Side-chain swaps in a nanobody against Thermotogae acylphosphatase

The starting design was a 118-residue nanobody (VHH), modelled against a helix and the neighbouring loops of an acylphosphatase from Thermotogae. All structures and binding effects described here were computed, and none was measured.

Target sequence: MRTVRIRVYGRVQGVGFRYYTLHTARILGITGYVRNEYDGSVEIVGTGEDASIDEFIQKVDRGPIRANISKCLIEELPEQHFTDFEVRY

Starting design: EVKLVESGGGLVQPGGSLRLSCAASGFTFGPDYMGWYRQTPGKQRDLVADILRDGSAAYGDSVKGRFTISRDNTKNTVYLQMNSLKPEDTAVYYCAAHSYSDGDEPYWGQGTQVTVSS

A model of the two together, with the target as the first chain:
Amino acid sequence: MRTVRIRVYGRVQGVGFRYYTLHTARILGITGYVRNEYDGSVEIVGTGEDASIDEFIQKVDRGPIRANISKCLIEELPEQHFTDFEVRY
Amino acid sequence: EVKLVESGGGLVQPGGSLRLSCAASGFTFGPDYMGWYRQTPGKQRDLVADILRDGSAAYGDSVKGRFTISRDNTKNTVYLQMNSLKPEDTAVYYCAAHSYSDGDEPYWGQGTQVTVSS
């Protein structure tokens, strides 16, 4: 189990990114949250098994069909526990 | 104007089945994301199941193996087949639909009550 923060930049708000991420997290068994940031980026925090986290990162880096991702920053965090994956505001 | 119309809720005994439907209108090319959420009083809406345009489906842990989500893209309609219903499945079920070109928020239906009680 490990926890990552993913910060996604580009045309990533208003393109369904949060609900794409929710769907992806559920398929992969990732817990955590996704939210839009004031600077136009999307923040994702996810906890899961190592292989699931690796796949989650790959799918987030691809994004939904209408997103145009310019940069994706990944940061390892101290392990955190969540009960579910949610969209935050 | 986008409208979501849910149907199929009701009262059922434990172990029973219900099939929910949600018809979406007003989308030019149909929604990309469709899903079912449920809510009990005082709690947030919880994801029950969702499905993408390509048929990729995901489920909440408490409903895996009992519920099946599907969609008909020609009718812009999402379905939830609910089998082996339990009293803890009692909630208002909301349809959600989202076109990825329509901003950050999904559209929501009015909700349909599902009650599982003997």

Residues are numbered sequentially along each chain, without an antibody numbering scheme. Along the target helix, the binder's Y33 (CDR1) and P106 (CDR3) rested on Y19, while its CDR2 residues D50, L52 and S56 gathered around H23. Binder L47 and A58 lay against target R26. The CDR3 stretch from Y100 to E105 reached the target's loops and R18. This design was the first baseline, meaning the best design so far, on which each variant was built and against which it was judged.

1. The S56I form of the binder was predicted to grip the target less tightly. In CDR2, S56 had hydrogen-bonded to target H23 through both backbone and side chain. The variant could not be placed reliably, but isoleucine has no hydroxyl, so a lost polar contact is a plausible cause. S56 stayed.

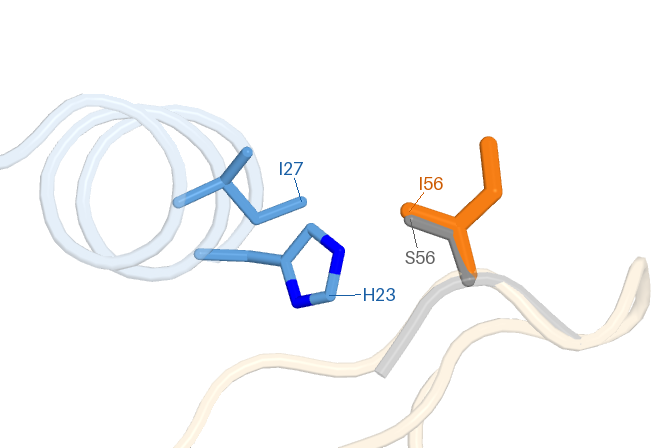
S56I is laid onto the earlier design's pose near target H23 and I27, with the old side chain gray, the new one orange and target residues blue. Here and below, any dashes link polar atoms that lie close in one sampled model; only those that persist from model to model count as bonds in the text.

2. Upon S101A, the complex was expected to form about as readily. Serine and alanine at this CDR3 position both leaned on target R66, suggesting that the hydroxyl added little here. Binder L47 lost its contact with target L22, and the swap was not kept.

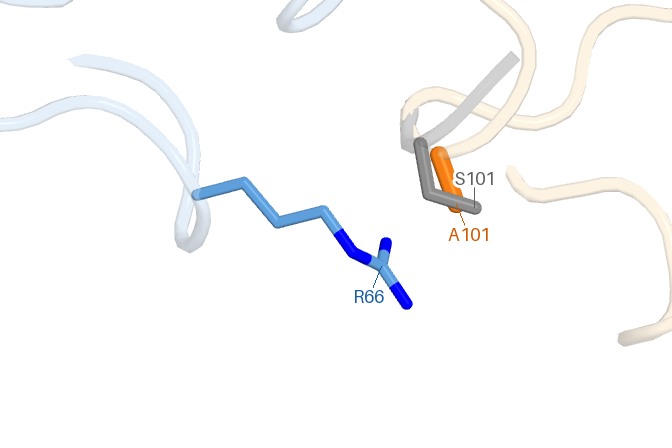
S101A is shown beside target R66.

3. Engagement of the target by the P106Y variant probably waned, according to the prediction. Proline had sat against target Y19, and no dependable arrangement emerged for tyrosine. A compact ring that restrains the backbone may suit this end of CDR3 better than a large aromatic one. The baseline held.

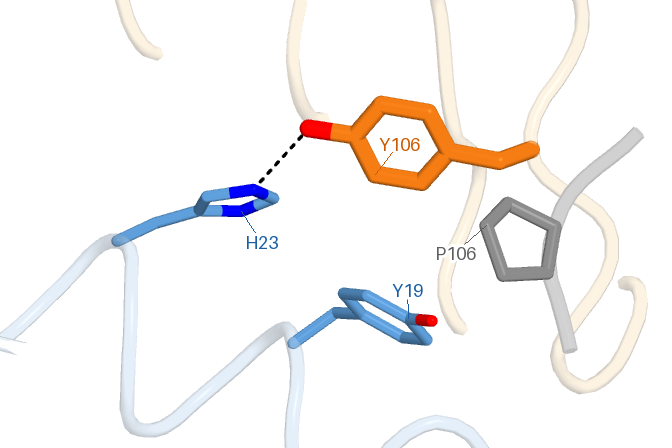
P106Y is shown with target Y19 and H23.

4. Y100H seemed to diminish predicted affinity. The CDR3 tyrosine had covered target V15, G16 and P64, a largely nonpolar patch. Histidine is smaller and more polar and may cover it poorly, although its own contacts remained uncertain. The swap was dropped.

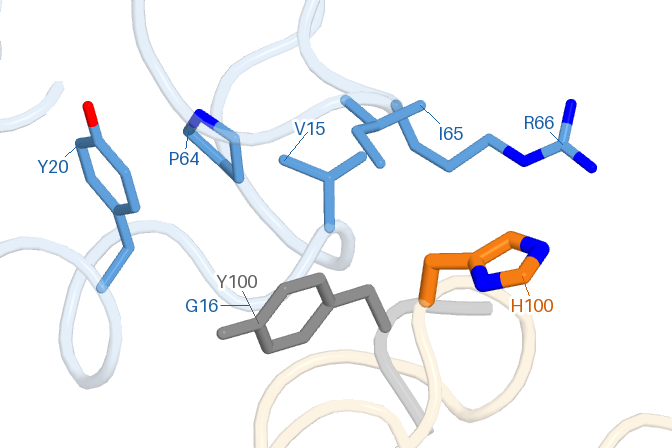
Y100H is shown among target V15, G16, Y20, P64, I65 and R66.

5. S101A+G103D yielded a binder predicted to grip less firmly than the baseline. S101 had touched target R66, while G103, also in CDR3, had only grazed target G14, V15 and G16. The variant had no clear placement and was discarded. Because S101A alone had been neutral, suspicion fell on G103D, which adds bulk and charge where the loop may need glycine's flexibility.

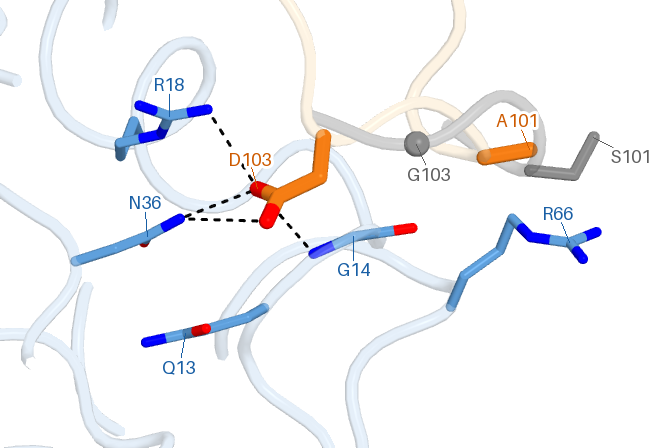
S101A+G103D is shown with target Q13, G14, R18, N36 and R66.

6. The Y59F+Y100H form was computed to hold the target less tightly. Y59 in CDR2 had merely brushed target R26, whereas Y100 had lain on the nonpolar patch. How this variant docked was unclear. Y100H had already done harm alone and could explain the result, leaving the effect of Y59F unknown. Neither swap was kept.

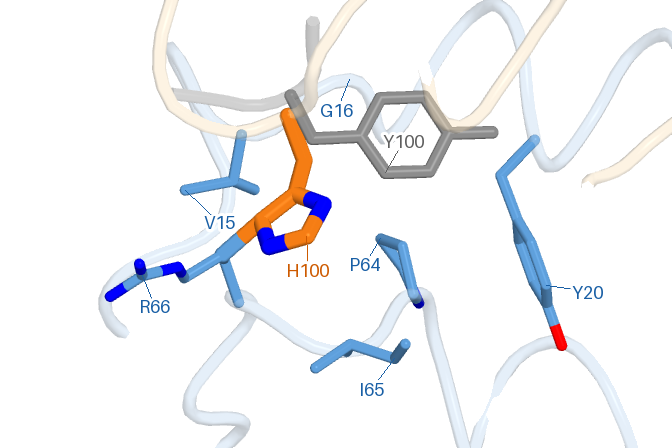
The Y100H swap is shown with target V15, G16, Y20, P64, I65 and R66.

7. Upon Y100F+D104Y, the complex was predicted to form less readily. Binder D104 had hydrogen-bonded to the backbone of target G14 and to N36, and through its own backbone to R18. A bulky tyrosine might disrupt that network, whereas Y100F removes only a hydroxyl. With two swaps and no trustworthy pose, the blame could not be assigned firmly. The baseline stood.

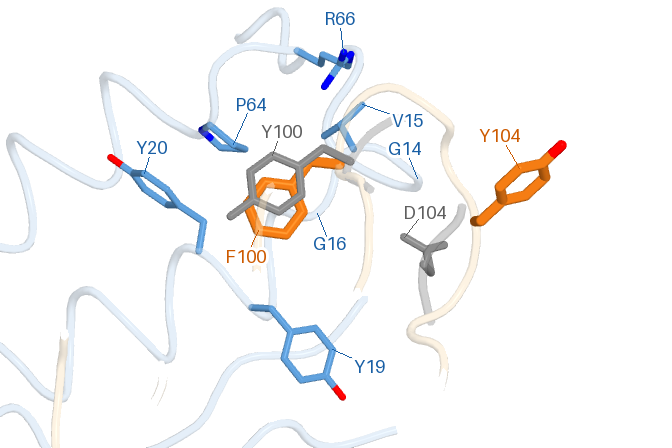
Y100F+D104Y is laid onto the earlier design's pose near target G14, V15, G16, Y19, Y20, P64 and R66.

8. Modelled engagement of the target by the A58R variant waned. The small CDR2 alanine had nestled against target R26. Arginine would bring bulk and a second positive charge there, a likely source of repulsion, though its position could not be established. A58 remained.

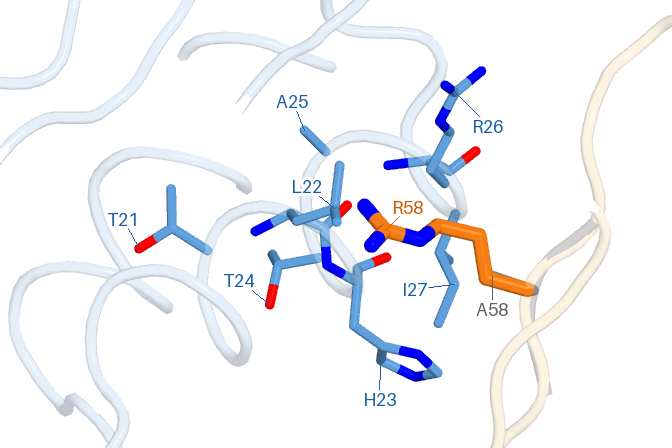
A58R is laid onto the earlier design's pose beside target residues T21 through I27.

9. L52F+Y100F seemed to enhance predicted affinity. In CDR2, F52 kept leucine's contact with target H23 and also reached Y20. F100 stayed on target V15 and G16 but left P64, and binder S56 lost its backbone hydrogen bond to H23. Added aromatic packing or a less polar ring at position 100 could have helped, but neither swap was tested alone. The pair entered the baseline.

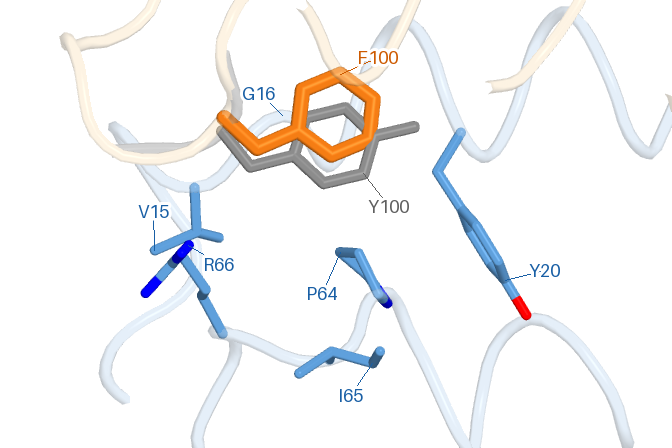
The Y100F swap is shown with target V15, G16, Y20, P64, I65 and R66.

10. G103D+E105T yielded a binder expected to grip far less firmly than the new baseline. E105 in CDR3 had formed a salt bridge with target R18 and a hydrogen bond with Y89. Short, neutral threonine cannot supply that bridge, and G103D, beside the target's G14 loop, was already suspect. Either may have contributed. The variant found no convincing pose and was set aside.

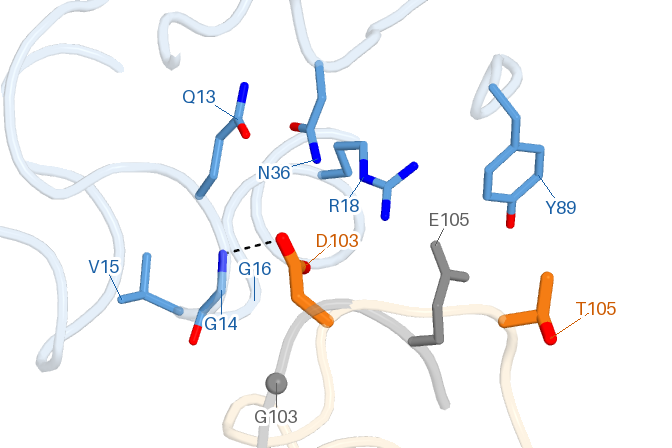
G103D+E105T is shown with target Q13, G14, V15, G16, R18, N36 and Y89.

11. The H98F form was predicted to grip the target less tightly. In CDR3, histidine had scarcely reached target G16 and Y19, while phenylalanine pressed on both, and the binder shifted. Its D50 gained a salt bridge to target R26, D54 a hydrogen bond to H23, and F100 a contact with Y19, but framework L47 came away from target L22 and R26. The gains apparently did not repay the displacement, so H98 stayed.

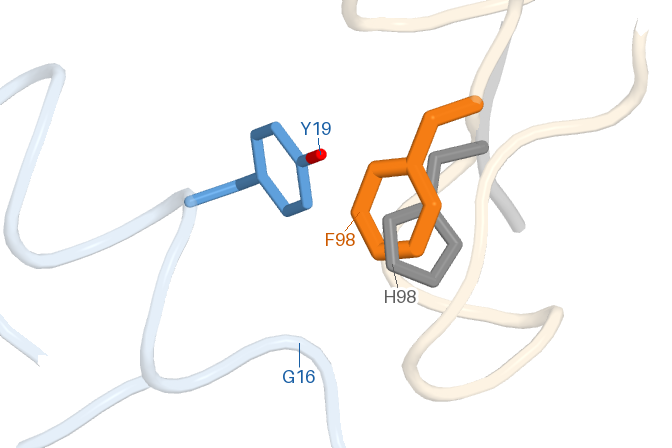
H98F is shown with target G16 and Y19.

12. Upon P31I, the complex was computed to form more readily. Neither proline nor isoleucine at this CDR1 position touched the target consistently, so the contacts did not explain the result. Replacing proline may have changed the loop's preferred shape. P31I was carried forward.

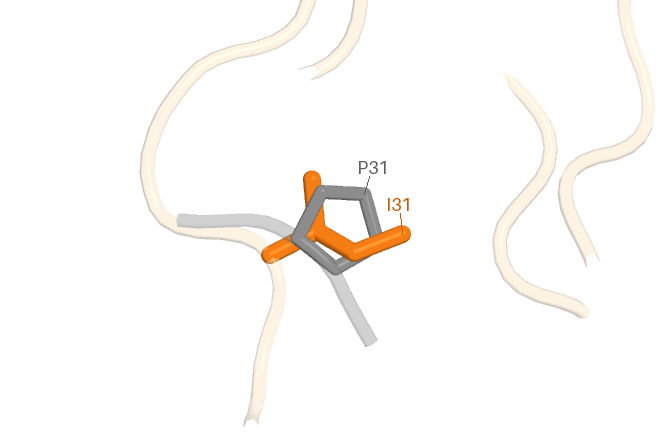
P31I is shown with no target residue near enough to draw.

13. Predicted engagement by the H98F variant, now built on the baseline containing I31, waned sharply. Here H98 already rested on target Y19. Phenylalanine added G16, but binder F52 lost target Y20, and F100 lost V15 and P64. Again the larger ring seemed to gain local contact at the expense of packing elsewhere, and it was rejected.

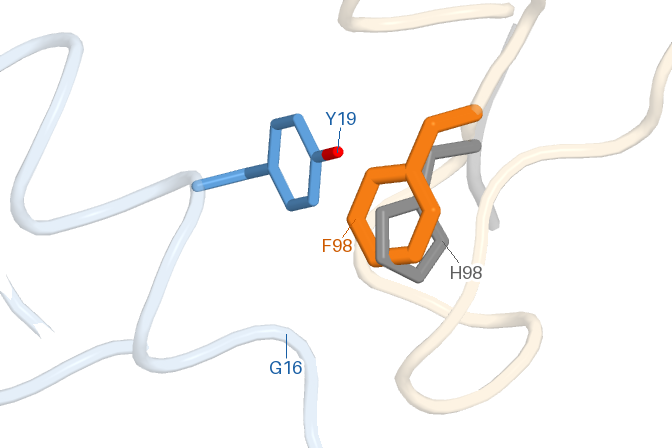
H98F is shown beside target G16 and Y19.

14. E105Y seemed to diminish computed affinity. Tyrosine preserved both the hydrogen bond and the packing with target Y89, but the salt bridge to R18 disappeared. This pointed to negative charge as an important part of glutamate's role, consistent with the earlier variant containing E105T. E105 was retained.

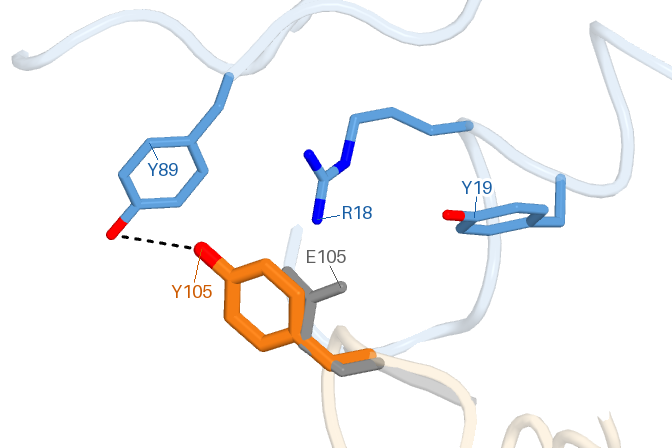
E105Y is shown with target R18, Y19 and Y89.

15. F52M yielded a binder predicted to grip far more firmly than the baseline. Methionine kept the contact with target H23 and gave up the one with Y20, so contacts alone did not account for the gain. Its flexible, unbranched chain may fit against the helix with less strain than a rigid ring. M52 joined the baseline.

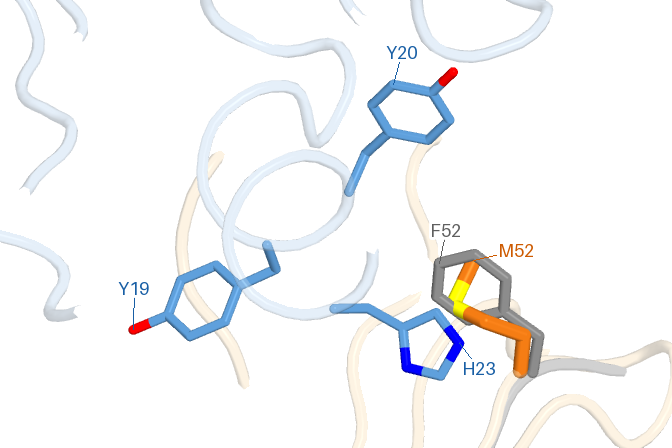
F52M is shown with target Y19, Y20 and H23.

16. The Y33V+F100L form was modelled as gripping far less tightly. Binder Y33 had lain against target Y19, and F100 by now spanned target V15, G16, Y19, Y20 and P64. Two smaller aliphatic side chains probably left these surfaces poorly covered, though no reliable structure emerged and their shares of the loss could not be separated. Both rings stayed.

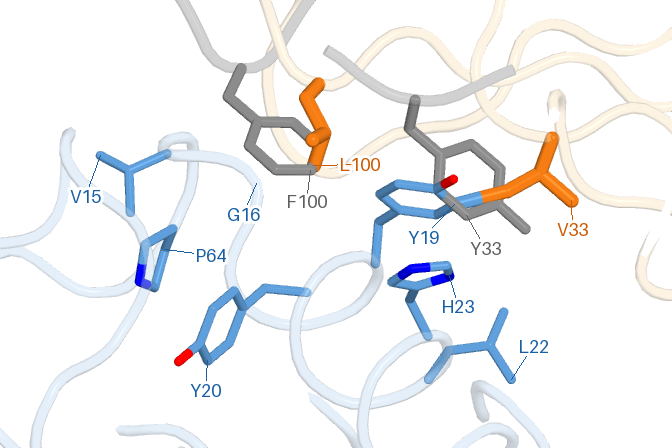
Y33V+F100L is shown with target V15, G16, Y19, Y20, L22, H23 and P64.

17. Upon F100L alone, the complex was predicted to form far less readily. Removing the ring that bridged the target's helix and loops was enough to leave the binding pose uncertain, even with Y33 present. Since leucine is also hydrophobic, the patch appeared to need a broad, flat side chain as well as a nonpolar one. The baseline was unchanged.

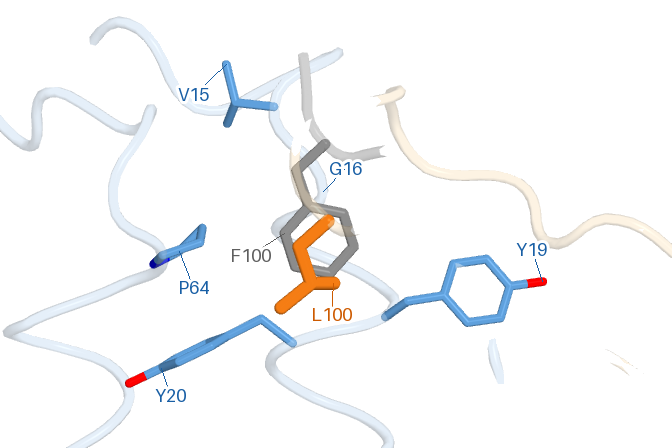
F100L is shown with target V15, G16, Y19, Y20 and P64.

The best design overall was variant 15, which differed from the start by P31I+L52M+Y100F. Its interface was modelled with confidence, and its predicted binding was far better than that of the starting design.

Final design: EVKLVESGGGLVQPGGSLRLSCAASGFTFGIDYMGWYRQTPGKQRDLVADIMRDGSAAYGDSVKGRFTISRDNTKNTVYLQMNSLKPEDTAVYYCAAHSFSDGDEPYWGQGTQVTVSS

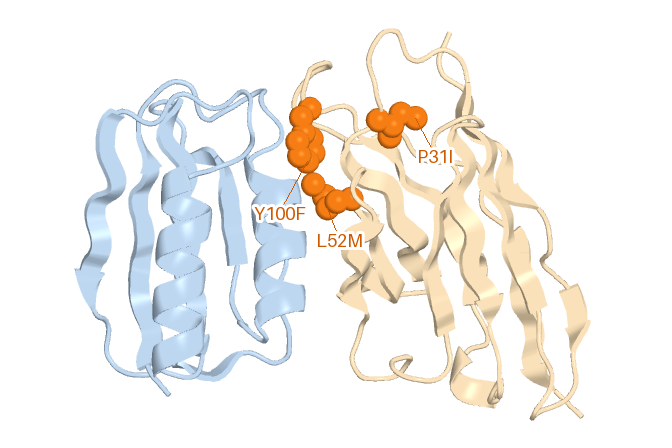
The whole final complex shows the target in pale blue and the binder in pale orange, with side chains that differ from the start as orange spheres.

Against this target, the predictions favored a six-membered aromatic ring at binder position 100, covering target V15, G16, Y19, Y20 and P64, with the binder's Y33, H98 and P106 around Y19. At target H23 they favored a flexible methionine at position 52, alongside hydrogen bonds from D50 and S56. Acidic D104 and E105 suited target R18 and its polar neighbours, and a small A58 suited R26. Isoleucine at position 31 helped without steady contact. The predictions argued against histidine or leucine at 100, phenylalanine at 98, isoleucine at 56, arginine at 58 and loss of the charge at 105. Less certainly, they also argued against aspartate at 103 and tyrosine at 104 or 106.